Q: What is the starting design, and how does it sit on its target?

A: It is an antibody Fv against a HicB family protein from the Parcubacteria group. Structures and effects on binding all come from computation, with no experimental test. Numbering runs sequentially along each chain.

Target: MNQGITGRILEYVAVFEQEHDGGFSVVIPALPGCISEGDTFEEAQENIQEAAELYLSVMKERRNLIPKQSRFVVAAVGVKV

Starting design: VH: QVQLVQSGAEVKKPGSSVKVSCKASGGTSKLRRISWVRQAPGQGLEWMGSILTGLGITNYAQKFQGRVTITADESTSTAYMELSSLRSEDTAVYYCARMLNFALDHWGQGTLVTVSS VL: DIQMTQSPSSVSASVGDRVTITCRASQGISKALNWYQQKPGKAPKLLIYAASKLQSGVPSRFSGSGSGTDFTLTISSLQPEDFATYYCQQPFNPITFGQGTKVEIK

The two are predicted to dock like this:
């Protein structure tokens, strides 16, 4: 049946890095070790979601605290070379 | 596509150290999370430790804590495992393997380390 | 630490047989269970991840099932190239493997 009936939705920051020869790698910093990749951005996005869902399902089964997404600021820093 | 190529076999004396390298090749430098797993002759697989290369975070099996050091060089796409104070029971094939989606999806060919007196 | 216990330790079977290997975790791991095949003299190869998802390039005769503590790897019709040792593994720190199951072709 439909997968959308289970659980509440949590949001985590995912950091994507595009590869020189194509594809993407992706990590969720708030979930240590939660890492995936894909040949396209959309594939990487789907894969990291599945990895994160697996990660959290294990934490819930063990009754561990689910990590909170910390607040972030993304800013440019100029450096002289 | 991704290949992990390890350094060659080594013969070591008890009390010495060994450092095994694991280089990602094939056009992508995706180490990300590398685990080291060893297998003594006729035995099963034993996890030694892992590194999350971007953040440099390491985790070691308690059995090896204090004797193993895992590092990575992102610029060369190479991970390293160094095991010190070698004993005969450290004779094994040492594998590096990449972890994605919580699975070890690519493995190096293995490096035989023989420790003999 | 989570201990992974496989059974049986070995099995001898004929080509075409259905082979089932079980793996039990000492604590619940949801679907975080992987299966590897290792042929003599070779590195392990990932077969199944997340308990039931087939790795790319793995023949469809391999399947996995289970959740929580009890997991099963099934080879629906054993082939000569399936002679190997099979390991289950849970991927959370500290990573642990089952002791292995050797499948021998009669």
């Amino acid at each position: 049946m439909n997968q959308g009936i289970t659980g509440r939705i949590l949001e985590y920051v995912a950091v994507f890095e595009q590869e020189h020869d194509g594809g993407f790698s992706v990590v969720i910093p708030a979930l240590p070790g939660c890492i995936s990749e894909g040949d396209t951005f959309e594939e990487a996005q789907e894969n990291i979601q599945e990895a994160a869902e697996l990660y959290l399902s294990v934490m819930k089964e063990r009754r561990n605290l689910i990590p909170k997404q910390s607040r972030f600021v993304v800013a440019a820093v100029g450096v002289k070379v | 596509q991704v290949q992990l190529v390890q350094s060659g076999a080594e013969v070591k004396k008890p009390g010495s150290s060994v450092k095994v390298s694991c280089k990602a090749s094939g056009g992508t430098s995706k180490l990300r999370r590398i685990s080291w797993v060893r297998q003594a002759p006729g035995q099963g697989l034993e996890w030694m430790g892992s590194i999350l290369t971007g953040l440099g975070i390491t985790n070691y099996a308690q059995k090896f804590q204090g004797r193993v050091t895992i590092t990575a060089d992102e610029s060369t796409s190479t991970a390293y495992m160094e095991l010190s104070s070698l004993r005969s029971e450290d004779t094994a094939v040492y594998y590096c393997a990449r972890m994605l989606n919580f699975a070890l999806d690519h493995w190096g060919q293995g490096t035989l380390v023989t420790v003999s007196s | 630490d989570i201990q992974m216990t496989q059974s049986p330790s070995s099995v001898s079977a004929s080509v075409g047989d259905r082979v089932t290997i079980t793996c039990r975790a000492s604590q619940g791991i949801s679907k975080a269970l992987n299966w590897y095949q290792q042929k003599p003299g070779k590195a392990p190869k990932l077969l199944i991840y997340a308990a039931s998802k087939l790795q790319s390039g793995v023949p469809s005769r391999f399947s996995g099932s289970g959740s929580g503590t009890d997991f099963t790897l099934t080879i629906s019709s054993l082939q000569p190239e399936d002679f190997a040792t099979y390991y289950c593994q849970q991927p959370f720190n500290p990573i642990t493997f089952g002791q292995g199951t050797k499948v021998e072709i009669k």

The heavy chain lies against the target's strands. Heavy Asn101 pairs its backbone with target Ile35, heavy Arg32 and Arg98 form salt bridges with target Glu19 and Glu37, and heavy Phe102 reaches between a loop and a helix. The light chain covers that helix, with light Lys53 pairing with target Glu50.

Q: The first step puts threonine in place of light Ala50. What happens?

A: Computed binding is essentially unchanged, so the starting design remains the reference. Both side chains in this CDR-L2 position only graze target Leu54, which suggests there is little to gain or lose.

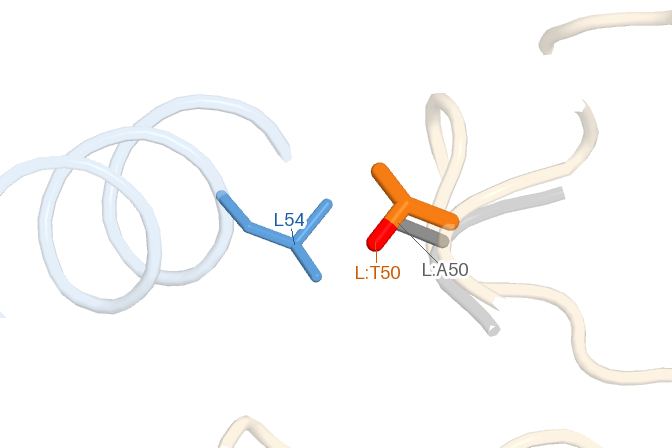
Threonine in place of light Ala50 near target Leu54, with the old side chain gray, the new one orange and target residues blue. Throughout, dashed lines are the polar contacts of just the one model drawn; the text follows the consensus of the predictions, so the two can differ.

Q: What about glutamate in place of heavy Arg98, together with lysine in place of light Ser30?

A: The pair is expected to hurt, though with some doubt, and is set aside. Arg98 in CDR-H3 forms the salt bridge with target Glu37, while Ser30 in CDR-L1 hydrogen-bonds to target Ser57 and, through its backbone, Glu61. The variant cannot be placed reliably. Glutamate could repel Glu37 and lysine could crowd the helix, but their effects cannot be separated.

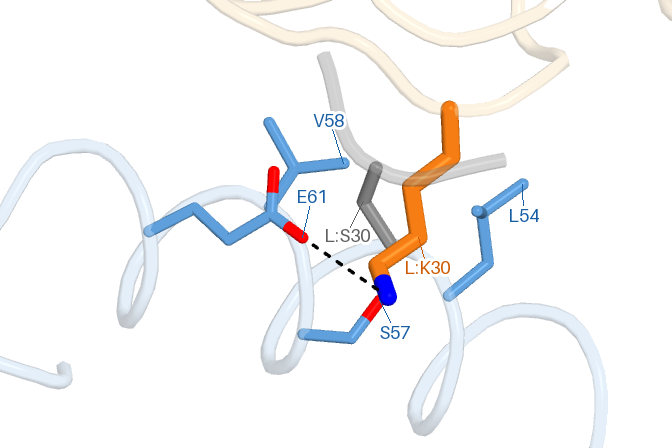
Lysine in place of light Ser30, with target Leu54, Ser57, Val58 and Glu61.

Q: And aspartate in place of heavy Phe102?

A: This is predicted to destabilize the complex and is dropped. The CDR-H3 ring rests against target Gly33, Cys34, Ala51 and Tyr55. No dependable binding arrangement emerges with aspartate, plausibly because a short, charged side chain cannot fill that largely nonpolar space.

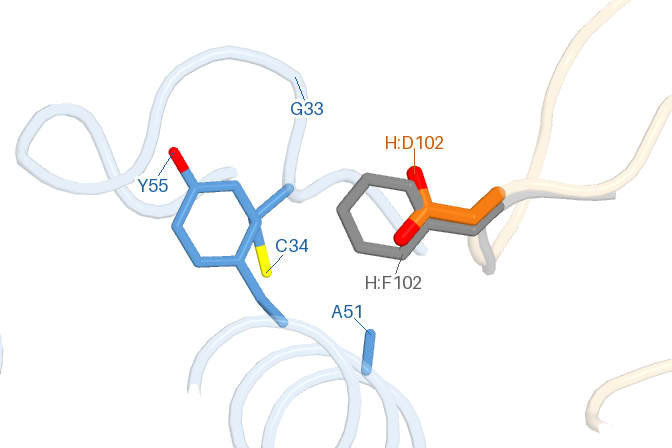
Aspartate in place of heavy Phe102, overlaid on the earlier design's pose, with target Gly33, Cys34, Ala51 and Tyr55.

Q: How does methionine in place of heavy Phe102 fare alongside tryptophan in place of light Ala32?

A: Computed binding goes down sharply, and neither is kept. The variant's position on the target is uncertain. Methionine is nonpolar but lacks the flat ring, and tryptophan adds considerable bulk in CDR-L1, where alanine already meets target Leu54. Either could be responsible.

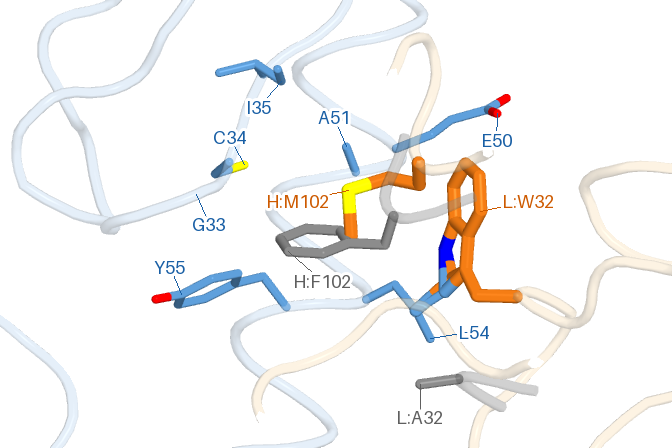
Methionine in place of heavy Phe102 and tryptophan in place of light Ala32, with target residues including Cys34, Ala51, Leu54 and Tyr55.

Q: What does threonine in place of heavy Phe102 do?

A: The design is predicted to bind much more weakly, so phenylalanine stays. Again there is no trustworthy model of the complex. Threonine is uncharged, so charge alone seems not to be the problem here. The space between target Cys34 and Tyr55 appears to need a large nonpolar ring.

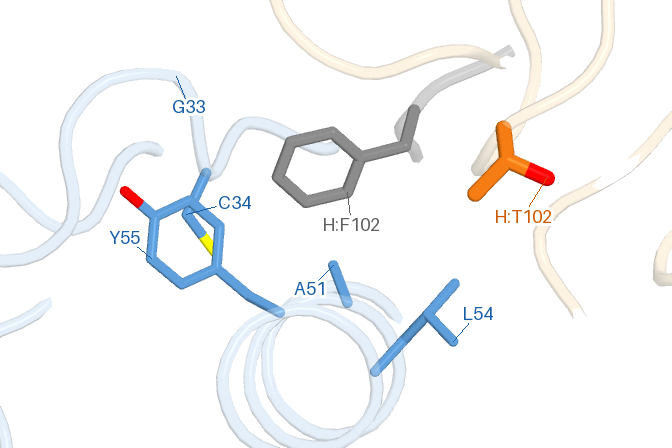
Threonine in place of heavy Phe102, with target Gly33, Cys34, Ala51, Leu54 and Tyr55.

Q: What follows from aspartate in place of light Ala32?

A: It is expected to hurt badly and is discarded. Alanine's methyl group sits against target Leu54, whereas the variant has no well-defined placement. A carboxylate there would probably shed water without finding a polar partner.

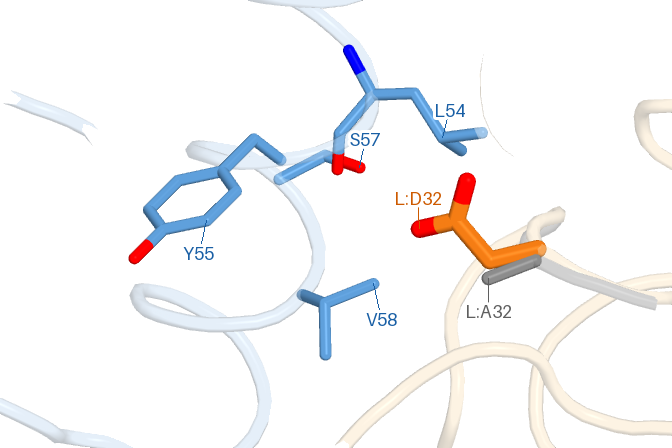
Aspartate in place of light Ala32, overlaid on the earlier design's pose, with target Leu54, Tyr55, Ser57 and Val58.

Q: Take tyrosine in place of heavy Asn101. What is the result?

A: The substitution is predicted to destabilize the complex severely, leaving the reference as it is. This CDR-H3 asparagine makes the backbone hydrogen bond with target Ile35 and also bonds to Ser36. With tyrosine, how the antibody sits is unresolved. The ring may be too bulky for such a close approach to the strand.

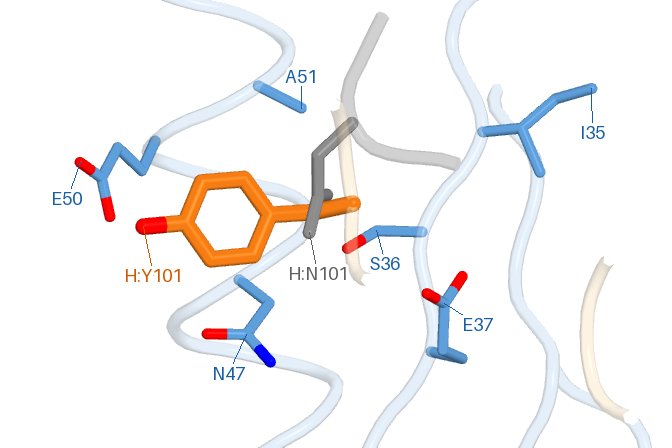
Tyrosine in place of heavy Asn101, with target Ile35, Ser36, Glu37, Asn47, Glu50 and Ala51.

Q: And leucine in place of light Ile29?

A: Computed binding holds about level, and isoleucine stays. This CDR-L1 residue brushes target Val58, Glu61 and Arg62, and leucine still skims Val58 and Glu61. Exchanging similar side chains at so slight a contact seems to matter little.

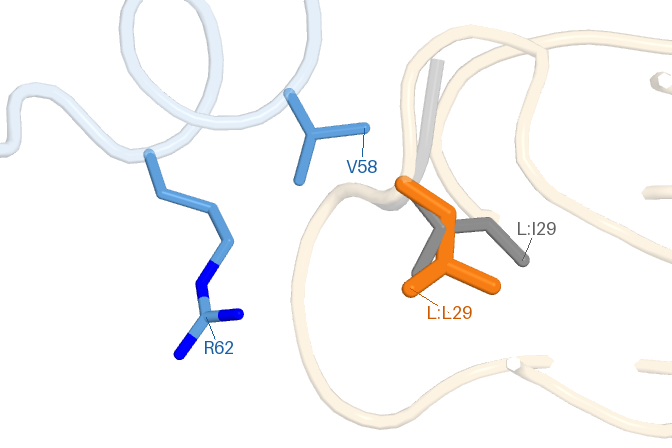
Leucine in place of light Ile29, with target Val58 and Arg62.

Q: What comes of leucine in place of heavy Lys30, with isoleucine in place of heavy Leu100?

A: This design is predicted to bind much more tightly and becomes the reference. In CDR-H1, lysine lies against target Glu19, while leucine only grazes Glu17. In CDR-H3, isoleucine keeps the old packing on target Ile35 and Ser36 but lets go of Glu37. Heavy Arg32 gains contact with target Val27, and heavy Leu52 eases away from Ile35. These shifts do not readily explain so large a gain, and neither substitution can be credited alone.

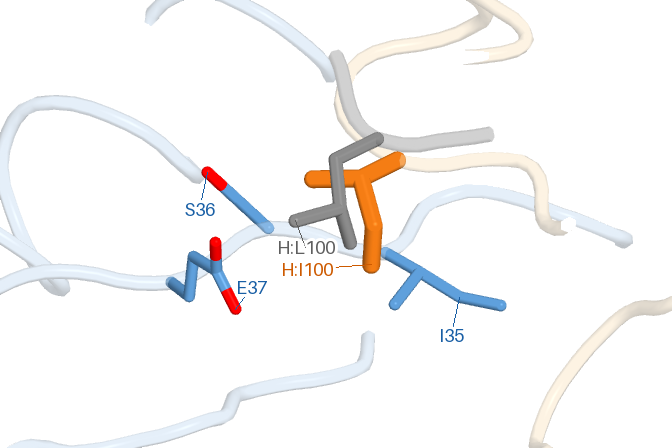
Isoleucine in place of heavy Leu100, with target Ile35, Ser36 and Glu37.

Q: How does glutamine in place of heavy Leu52 compare with that reference?

A: Computed binding goes up, and glutamine is carried forward. The CDR-H2 leucine makes only glancing contact with target Gly33 and Ile35. Glutamine packs against Ile35 and hydrogen-bonds to the Gly33 backbone, which a leucine side chain cannot do and which likely explains the gain. Meanwhile, heavy Leu55 picks up target Pro29, and heavy Arg32 loses Val27.

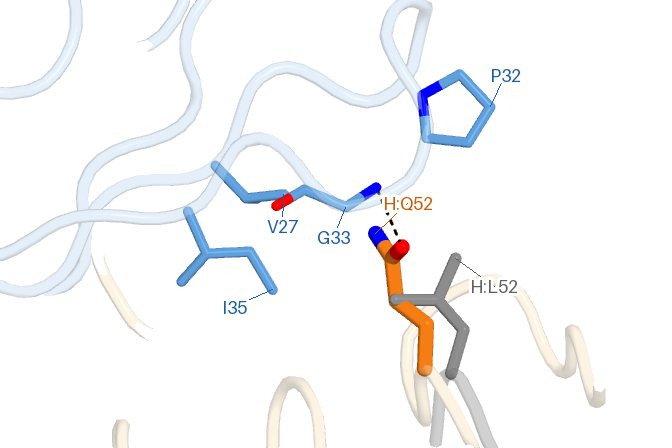
Glutamine in place of heavy Leu52, with target Val27, Pro32, Gly33 and Ile35.

Q: What about methionine in place of heavy Arg33?

A: It is expected to help and joins the reference. The CDR-H1 arginine lies against target Gly33 and Ile35 without forming a salt bridge, and methionine retains the Ile35 contact. The benefit may come from covering that nonpolar side chain without bringing along an unpaired charge.

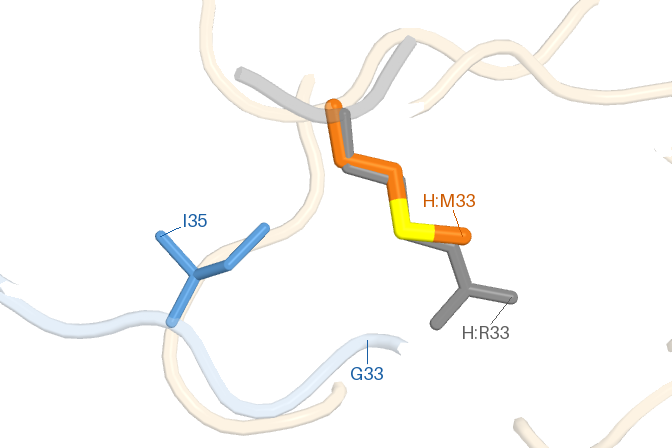
Methionine in place of heavy Arg33, with target Gly33 and Ile35.

Q: Suppose tryptophan goes in place of light Gly28?

A: Computed binding goes down, so glycine is retained. In CDR-L1, glycine is only just within reach of target Glu61 and Arg62. Tryptophan leans on Glu61, but light Ser30 loses its packing against target Ser57 and Val58, and light Ile2 loses target Arg62. The ring seems to gain its contact by displacing its neighbors.

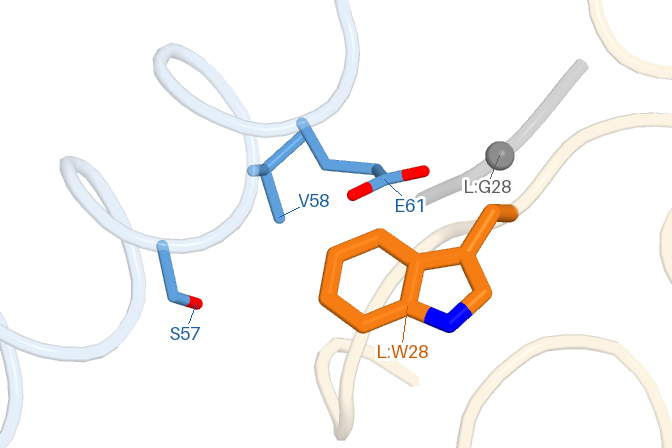
Tryptophan in place of light Gly28, with target Ser57, Val58 and Glu61.

Q: And tyrosine in place of light Gly28, plus tyrosine in place of light Phe92?

A: Together they are predicted to destabilize the complex greatly, and both are dropped. Tyr28 meets target Glu61, with the same losses at light Ser30 and Ile2 that tryptophan brings. In CDR-L3, Tyr92 keeps target Val58 and hydrogen-bonds to the Leu54 backbone, but gives up phenylalanine's packing on Tyr55. That trade may add to the cost, although no variant isolates it.

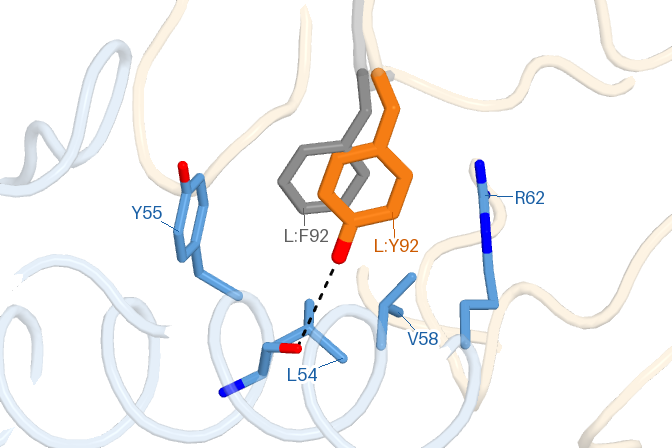
Tyrosine in place of light Phe92, with target Leu54, Tyr55, Val58 and Arg62.

Q: What is the effect of glutamate in place of light Ala32?

A: The variant is predicted to bind far more weakly, and alanine stays. As with aspartate, no reliable placement replaces the snug contact with target Leu54. All the replacements here are larger or more polar than alanine, suggesting a tight, nonpolar spot.

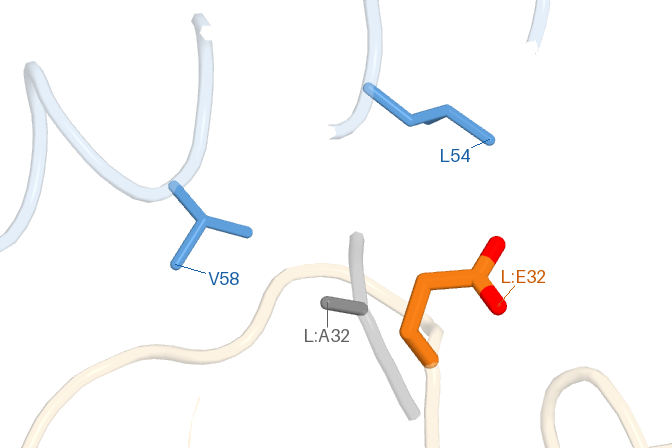
Glutamate in place of light Ala32, with target Leu54 and Val58.

Q: How about valine in place of heavy Asn101?

A: Computed binding goes down steeply, and the reference stands. Valine settles against target Asn47, Glu50 and Ala51 on the helix, and the hydrogen bonds to Ile35 and Ser36 disappear. Heavy Gln52 also loses its bond to target Gly33. Since tyrosine fares poorly too, asparagine's compact, polar side chain probably helps hold the loop against the strand.

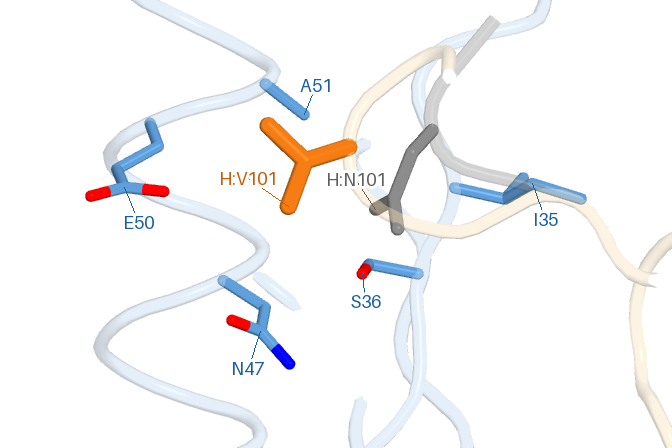
Valine in place of heavy Asn101, with target Ile35, Ser36, Asn47, Glu50 and Ala51.

Q: Which design is best overall?

A: The one carrying heavy Leu30, Met33, Gln52 and Ile100, with the light chain unchanged. It is predicted to bind much more tightly than the starting design, and its interface is modeled with confidence. Heavy Arg32 now forms its salt bridge with target Glu17, while heavy Thr28 hydrogen-bonds to target Glu19.

Final design: VH: QVQLVQSGAEVKKPGSSVKVSCKASGGTSLLRMISWVRQAPGQGLEWMGSIQTGLGITNYAQKFQGRVTITADESTSTAYMELSSLRSEDTAVYYCARMINFALDHWGQGTLVTVSS VL: DIQMTQSPSSVSASVGDRVTITCRASQGISKALNWYQQKPGKAPKLLIYAASKLQSGVPSRFSGSGSGTDFTLTISSLQPEDFATYYCQQPFNPITFGQGTKVEIK

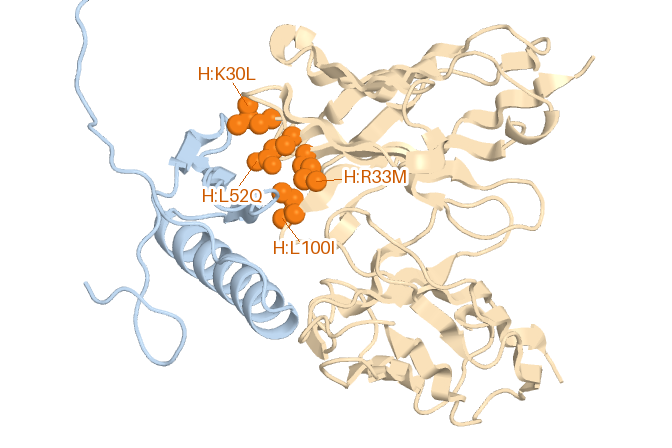
The whole final complex, with the target pale blue, the binder pale orange and the side chains that differ from the start as orange spheres.

Q: What does this target want from a binder?

A: The predictions favor asparagine at heavy 101, bonding to target Ile35 and Ser36, and phenylalanine at heavy 102, filling the space between loop and helix. Around target Ile35, they favor uncharged packing from heavy Met33 and a side chain that can also bond to the nearby backbone, like heavy Gln52. Heavy Leu30 and Ile100 are favored as a pair.

Along the helix, the favored design keeps light Gly28, Ser30 and Ala32 small, with light Phe92 against target Tyr55 and Val58. It also retains the salt bridges from heavy Arg32, heavy Arg98 and light Lys53, though none is examined alone.

The predictions argue against acidic side chains facing target Leu54, bulky rings at light 28, giving up the ring at heavy 102, and tyrosine or valine at heavy 101.